Mutating a minibinder against a GIY-YIG domain-containing protein

The target is a GIY-YIG domain-containing protein.

Target sequence: MRIRQPCVYILASGRNGTLYTGVTSNLPARIWQHRNDVVEGFSHRYQVHMLVWYEVHELMESAISREKAIKKWNRAWKLGLIEKTNPCWCDLYPDLIP

Starting binder sequence: SEEEELEKRAEDLMEFLEGIIEAVRKAGKKYGTEEEKKLVEELAKEAEETLKDTSLSASEKIKRLREIFKKLNRIAARFQRRRRRRERRERRR

Predicted structure:
Amino acid sequence: MRIRQPCVYILASGRNGTLYTGVTSNLPARIWQHRNDVVEGFSHRYQVHMLVWYEVHELMESAISREKAIKKWNRAWKLGLIEKTNPCWCDLYPDLIP
Amino acid sequence: SEEEELEKRAEDLMEFLEGIIEAVRKAGKKYGTEEEKKLVEELAKEAEETLKDTSLSASEKIKRLREIFKKLNRIAARFQRRRRRRERRERRR
Repeated sequence: MRIRQPCVYILASGRNGTLYTGVTSNLPARIWQHRNDVVEGFSHRYQVHMLVWYEVHELMESAISREKAIKKWNRAWKLGLIEKTNPCWCDLYPDLIP
Repeated sequence: SEEEELEKRAEDLMEFLEGIIEAVRKAGKKYGTEEEKKLVEELAKEAEETLKDTSLSASEKIKRLREIFKKLNRIAARFQRRRRRRERRERRR
């Protein structure tokens, strides 16, 4: 995986837990920031740090569009998205680190 | 080749570290001492010099960059603890 690519991602507090959707151009560094509480906001307040899903895009505009769409989904649709590719709810972060 | 693959890894690790360093700099403005802010800048310079050092094998670059990452993690942990302590004091009960 290239380090500098537009990505939309979902964090979870655990299996079937609280979810957070975000977008970034540097996914490994952004997830590190969430896990170390250096990003202010929802993920810090609710300790939502485990990377459970992500999607690589060619353009930042596409990733942002996708993020906005996913944020409007009900919870069941978000859970379905995660479980399609990550039924174990495995933490995907270790696989990102070079 | 294996050496080429390791060089790509070193480059990827440096790109990862650049994002880390940016975040630690930002947190350091709020929660870091002057000494800690200087250390972050020294680590940033060391990382760049390591990647550019043609006398190092790719494996040696990766090893050194991982050590820098560990040092940045320790600094970030200090900032995180200070942030959490300040937040607890600011919440009235």

All structures and outcomes here are computed rather than measured.

The first candidate puts R84Q into the starting design, which serves as the template until a candidate improves on it. R84, in the binder's helix 3, forms a salt bridge with D37 in a target loop. Predicted engagement with the target remains steady. The neutral Q84 only grazes D37, so the charge pair seems to contribute little. The template keeps R84.

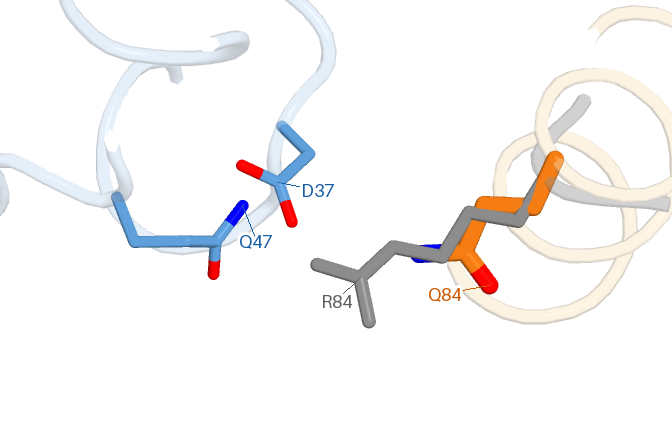
R84Q near target D37 and Q47, with the old side chain in gray, the new one in orange and the target's residues in blue. Each close-up shows one of several predicted models, with close polar atoms joined by dashes; the description keeps to bonds found in a majority of the models.

L13W changes a helix 1 leucine that rests against P98, the last residue of the target chain. Carrying L13W, the binder is predicted to bind better than the template. W13 lies against both I97 and P98 and adds a hydrogen bond to the P98 backbone. Tryptophan probably suits this spot because it combines a broad nonpolar face, able to cover both residues, with a ring NH that can donate a hydrogen bond. This candidate becomes the template.

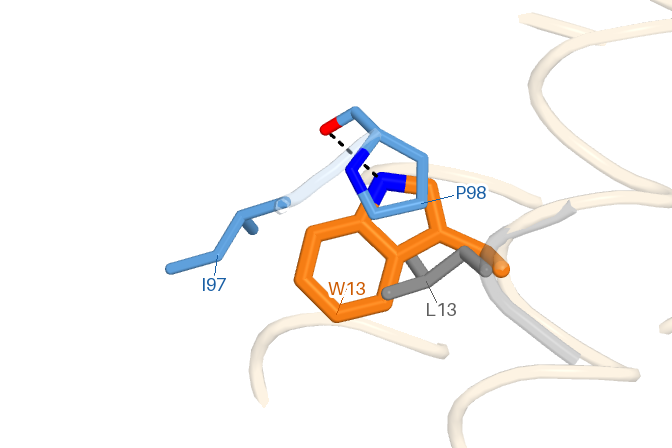
L13W with target I97 and P98.

K30Q replaces a helix 1 lysine that is paired with E40 in a target loop. As I read the prediction, K30Q is a non-event for binding. Q30 loses the salt bridge and hardly reaches E40. An exposed charge pair often gains little over leaving both partners in water, which may be the case here. K30 stays.

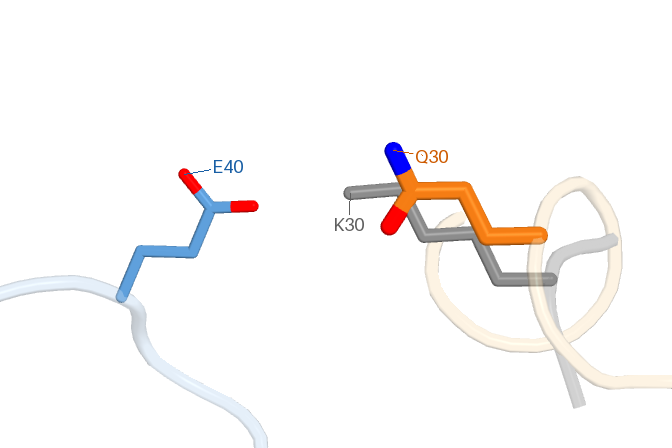
K30Q with target E40.

D12Y alters a helix 1 aspartate that sits against I3 and P98, residues from opposite ends of the target chain. Relative to the template, the mutation reduces predicted binding. Y12 keeps both contacts and gains a hydrogen bond to the backbone of target L96, but binder W13 loses its hydrogen bond to P98, and binder F16 loses contact with that proline. The bulky ring seems to win its new bond at its neighbors' expense. The template keeps D12.

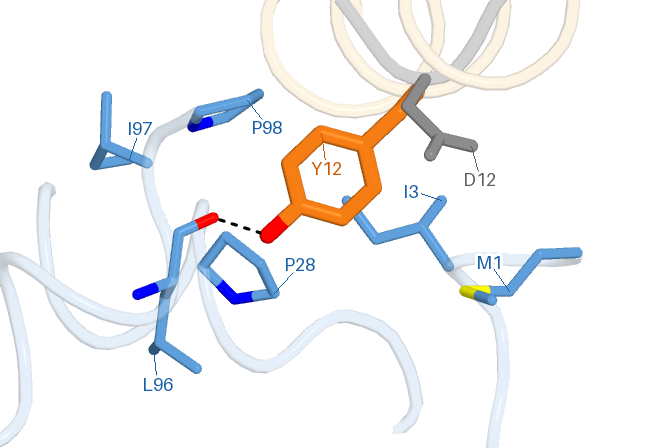
D12Y with target M1, I3, P28, L96, I97 and P98.

R9Y changes a helix 1 arginine that only brushes target P98. With R9Y present, the binder's hold on the target is expected to loosen sharply. No reliable bound arrangement emerges, and the faint original contact does not explain so large a loss. The arginine's charge may matter near the target's C-terminus, or a rigid ring may not fit, but both are guesses. R9 is retained.

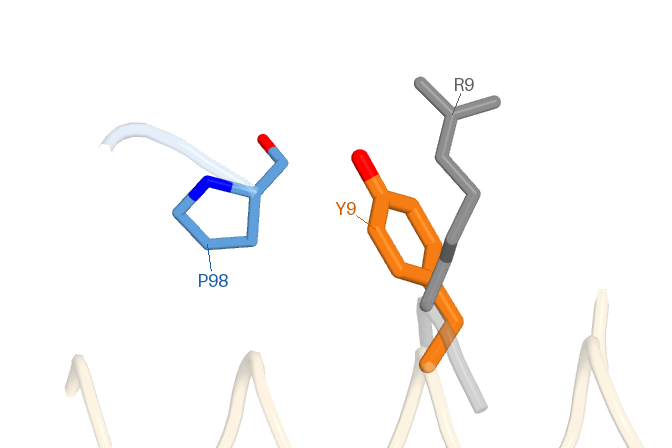
R9Y with target P98.

N73Y replaces a helix 3 asparagine that hydrogen bonds to W32, on a target helix. Bottom line on N73Y: much poorer predicted binding. The variant cannot be placed on the target with confidence. Binder I20, V24, F69 and A76 also gather around W32, so tyrosine probably finds too little room, and it is unlikely to reproduce the short asparagine's hydrogen bond. The template is unchanged.

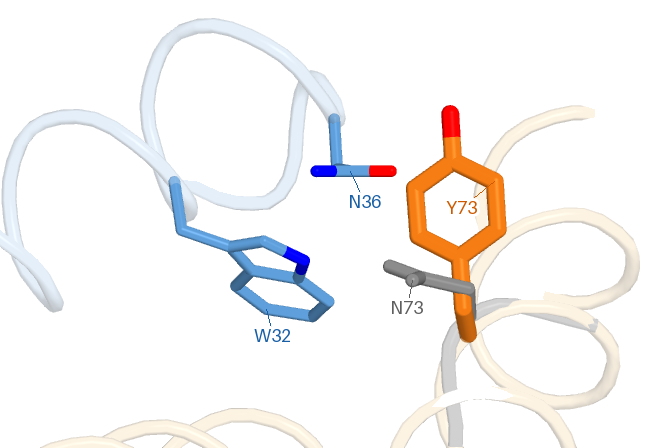
N73Y laid onto the earlier design's pose, with target W32 and N36.

W13E swaps out the tryptophan that covers target I97 and P98 and hydrogen bonds to the P98 backbone. The variant's predicted engagement with the target fades dramatically. Its position in the complex is too uncertain to read contacts from. Glutamate offers neither a broad nonpolar face nor a hydrogen bond donor, and its charge may be repelled by the carboxylate that ends the target chain. Leucine and tryptophan both support a modelled complex, suggesting that this position needs a hydrophobic side chain. W13 stays.

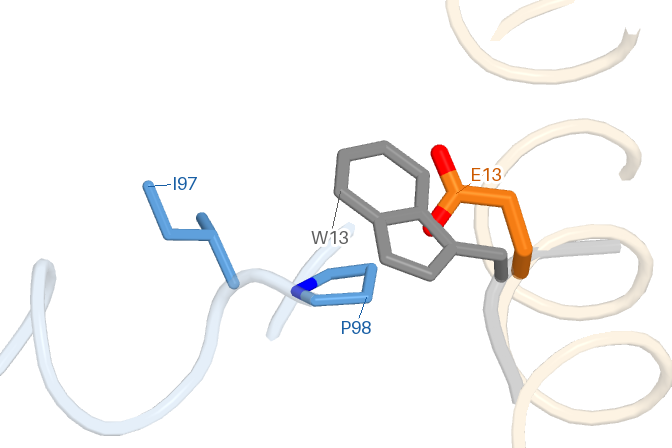
W13E with target I97 and P98.

Q80Y changes a helix 3 glutamine that lies against target D37 and hydrogen bonds to it. Carrying Q80Y, the binder is computed to bind worse than the template. Y80 makes the same kinds of contact with D37, so these do not account for the drop. A flexible amide may simply fit this polar loop more comfortably than a stiff ring. The template keeps Q80.

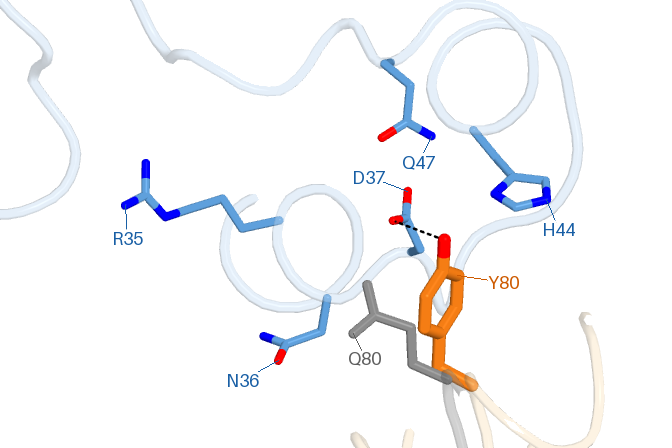
Q80Y with target R35, N36, D37, H44 and Q47.

G19Y adds a side chain to a helix 1 glycine that passes lightly by target N26, A29 and Q33. The way I see the prediction, G19Y is a loss for binding. Y19 presses on A29 and Q33 and hydrogen bonds to Q33, while contacts shift along the binder's helix. E15 trades target I3 for a salt bridge with R4, F16 picks up I3, and A23 reaches W32, but both D12 and F16 let go of P98. The ring probably nudges helix 1 out of its preferred seat, costing more than the new contacts return. G19 remains.

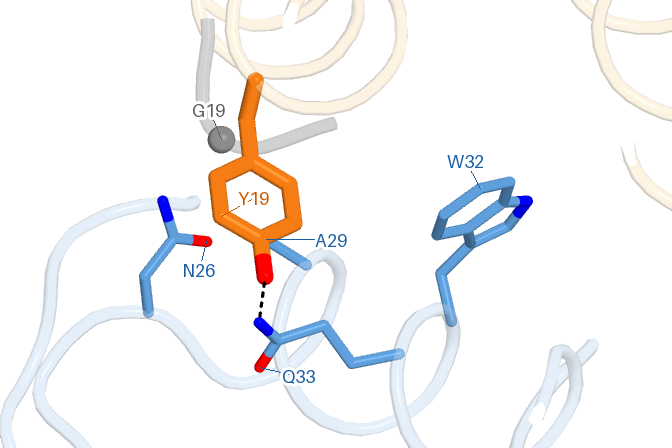
G19Y with target N26, A29, W32 and Q33.

K30R revisits the helix 1 lysine that forms a salt bridge with target E40. What this mutation does to predicted binding is essentially nothing. R30 forms the same bridge. Lysine, arginine and glutamine all fare alike, so the position appears tolerant whether or not the charge pair is present. The template keeps K30.

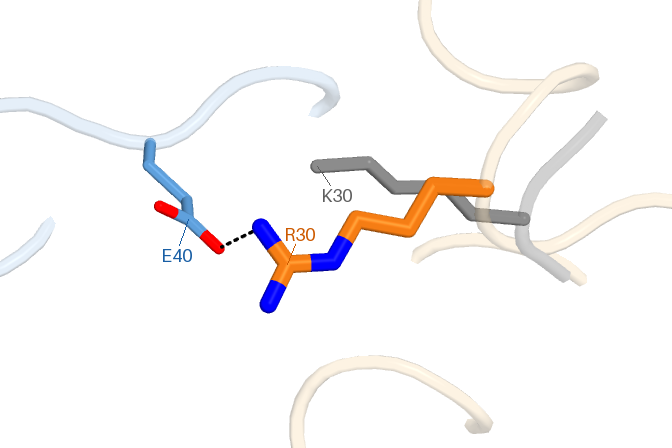
K30R with target E40.

D12E lengthens by one carbon the aspartate that touches target I3 and P98. With D12E in place, the binder's hold is predicted to loosen. E12 has the same charge and the same partners, so the contacts offer no explanation. Since both glutamate and tyrosine do worse than aspartate, a short side chain may fit best beside the target's two ends. D12 stays.

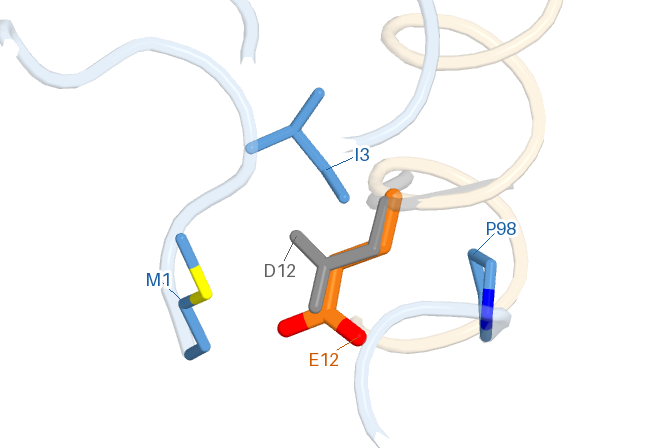
D12E with target M1, I3 and P98.

F69L replaces a helix 3 phenylalanine that packs against target W32. Bottom line on F69L: poorer binding in the prediction. L69 scarcely reaches W32, and over in helix 1, binder F16 loses its contact with target A29. Leucine is still hydrophobic, but it apparently lacks the reach and flat face needed to fill the space beside the tryptophan. F69 is retained.

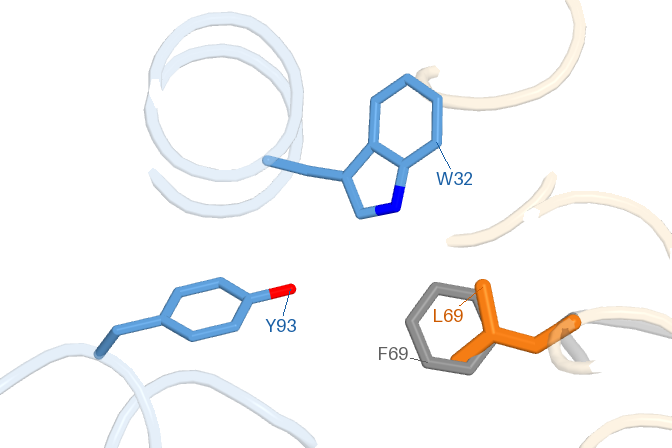
F69L with target W32 and Y93.

E87K reverses the charge of a helix 3 glutamate that hydrogen bonds to H44, on a target helix. The variant's predicted engagement holds steady. K87 gives up the hydrogen bond and makes only slight contact with H44. That even a charge reversal passes unnoticed suggests this edge of the interface bears little load. The template keeps E87.

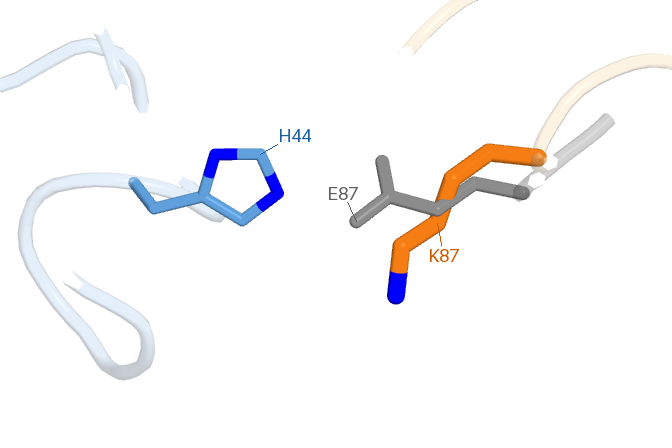
E87K with target H44.

N73T returns to the helix 3 asparagine that hydrogen bonds to target W32. Carrying N73T, the binder is predicted to bind far better than the template. T73 also hydrogen bonds to W32, so no new contact accounts for the size of the gain. Threonine is compact and branched, and may present its hydroxyl at a better angle while burying less polar surface. That reading also fits the large predicted loss with tyrosine, whose hydroxyl sits at the far end of a bulky ring. This candidate becomes the template, carrying L13W+N73T.

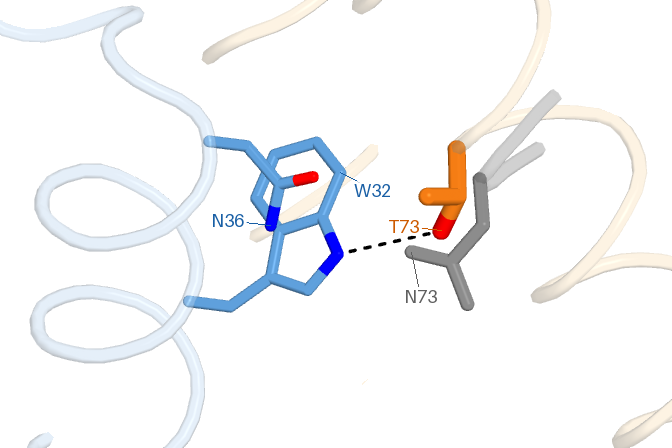
N73T with target W32 and N36.

A23G removes the methyl group of a helix 1 alanine that rests on target Q33. To my eye, the prediction makes A23G a gain for binding. G23 itself only skims Q33 and V38, but its neighbors engage: the binder's G19 backbone hydrogen bonds to Q33, A27 meets target V38, and E87 settles against target H44. Binder F16 loses target I97. Glycine usually costs a helix some stability, yet here the missing methyl probably lets helix 1 lie closer to the target. The template now carries L13W+A23G+N73T.

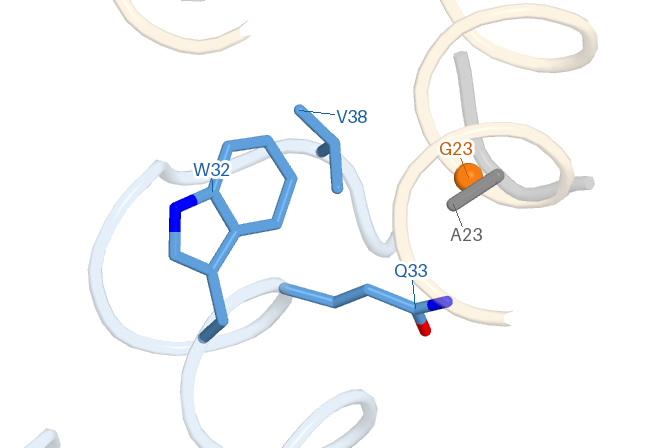
A23G with target W32, Q33 and V38.

I20V shortens a helix 1 isoleucine that packs against target W32. Relative to the template, the mutation does essentially nothing to predicted binding. V20 still touches W32, and binder F16 gains contact with W32 and I97. The neighboring ring may be making up for the lost carbon, so either branched hydrophobic residue appears to serve. The template keeps I20.

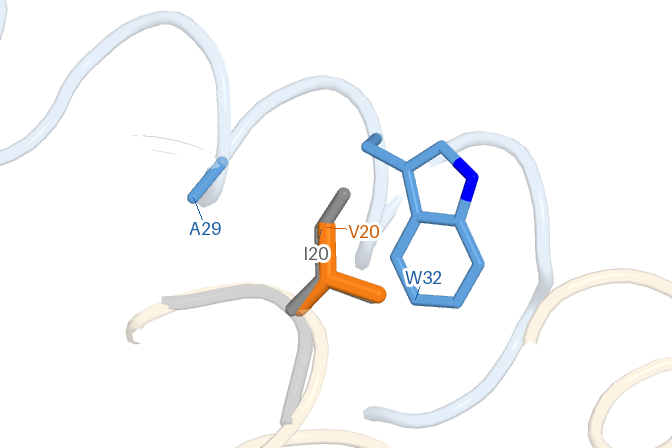
I20V with target A29 and W32.

A76V enlarges a helix 3 alanine that sits against target W32. With A76V present, the binder's hold is expected to stay as it is. V76 touches both W32 and N36, and binder I20 gains target A29. Meanwhile, binder A27 leaves V38, Q80 loses its hydrogen bond to D37, and R83 loses one to the V39 backbone. The gains and losses seem to cancel, and A76 stays.

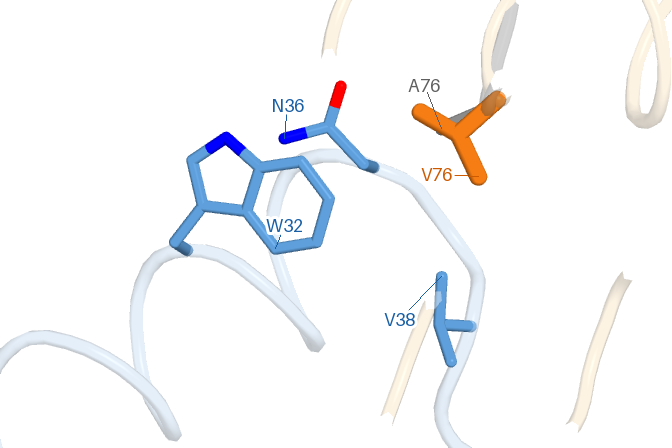
A76V with target W32, N36 and V38.

The best design overall is L13W+A23G+N73T. It is predicted to bind far better than the starting design, and its interface is modelled with confidence.

Final binder sequence: SEEEELEKRAEDWMEFLEGIIEGVRKAGKKYGTEEEKKLVEELAKEAEETLKDTSLSASEKIKRLREIFKKLTRIAARFQRRRRRRERRERRR

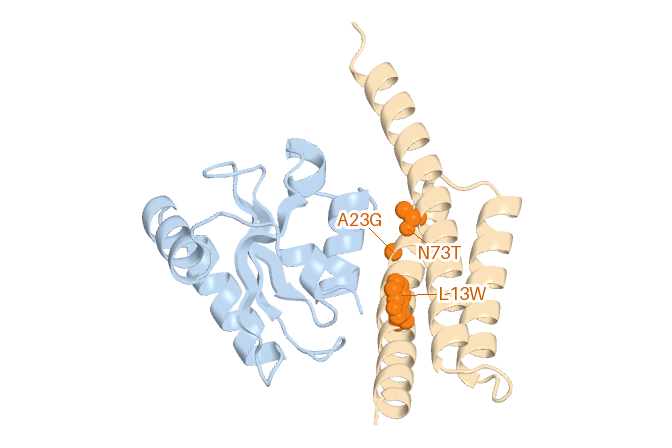
The whole final complex, with the target in pale blue, the binder in pale orange and the side chains that differ from the start as orange spheres.

The predictions favor a binder that closely surrounds target W32. That means a compact hydrogen-bonding residue at binder position 73, with threonine far ahead of asparagine, and phenylalanine rather than leucine at 69. Isoleucine or valine serves at 20, and alanine or valine at 76. Binder V24 also touches W32, and F16 covers target P28, A29 and P98, though neither is tested by mutation.

At the target's C-terminal I97 and P98, the predictions favor a large hydrophobic residue at binder position 13, with hydrogen-bonding tryptophan the best of those tried, alongside the short D12 and the original R9. Where helix 1 passes target Q33, they favor leaving room, with glycine at both 19 and 23. Against target D37, glutamine at 80 is preferred to tyrosine. The charged binder positions 30, 84 and 87 tolerate the changes tried despite their polar contacts, while R83, which bonds to target D37, V39, E40 and H44, remains untested.

The mutations the predictions disfavor are tyrosine at binder positions 9, 12, 19, 73 and 80, glutamate at 12 and 13, and leucine at 69. An added hydrogen bond is no guarantee of better predicted binding, particularly when a bulky side chain gains it while its neighbors lose their contacts with target P98.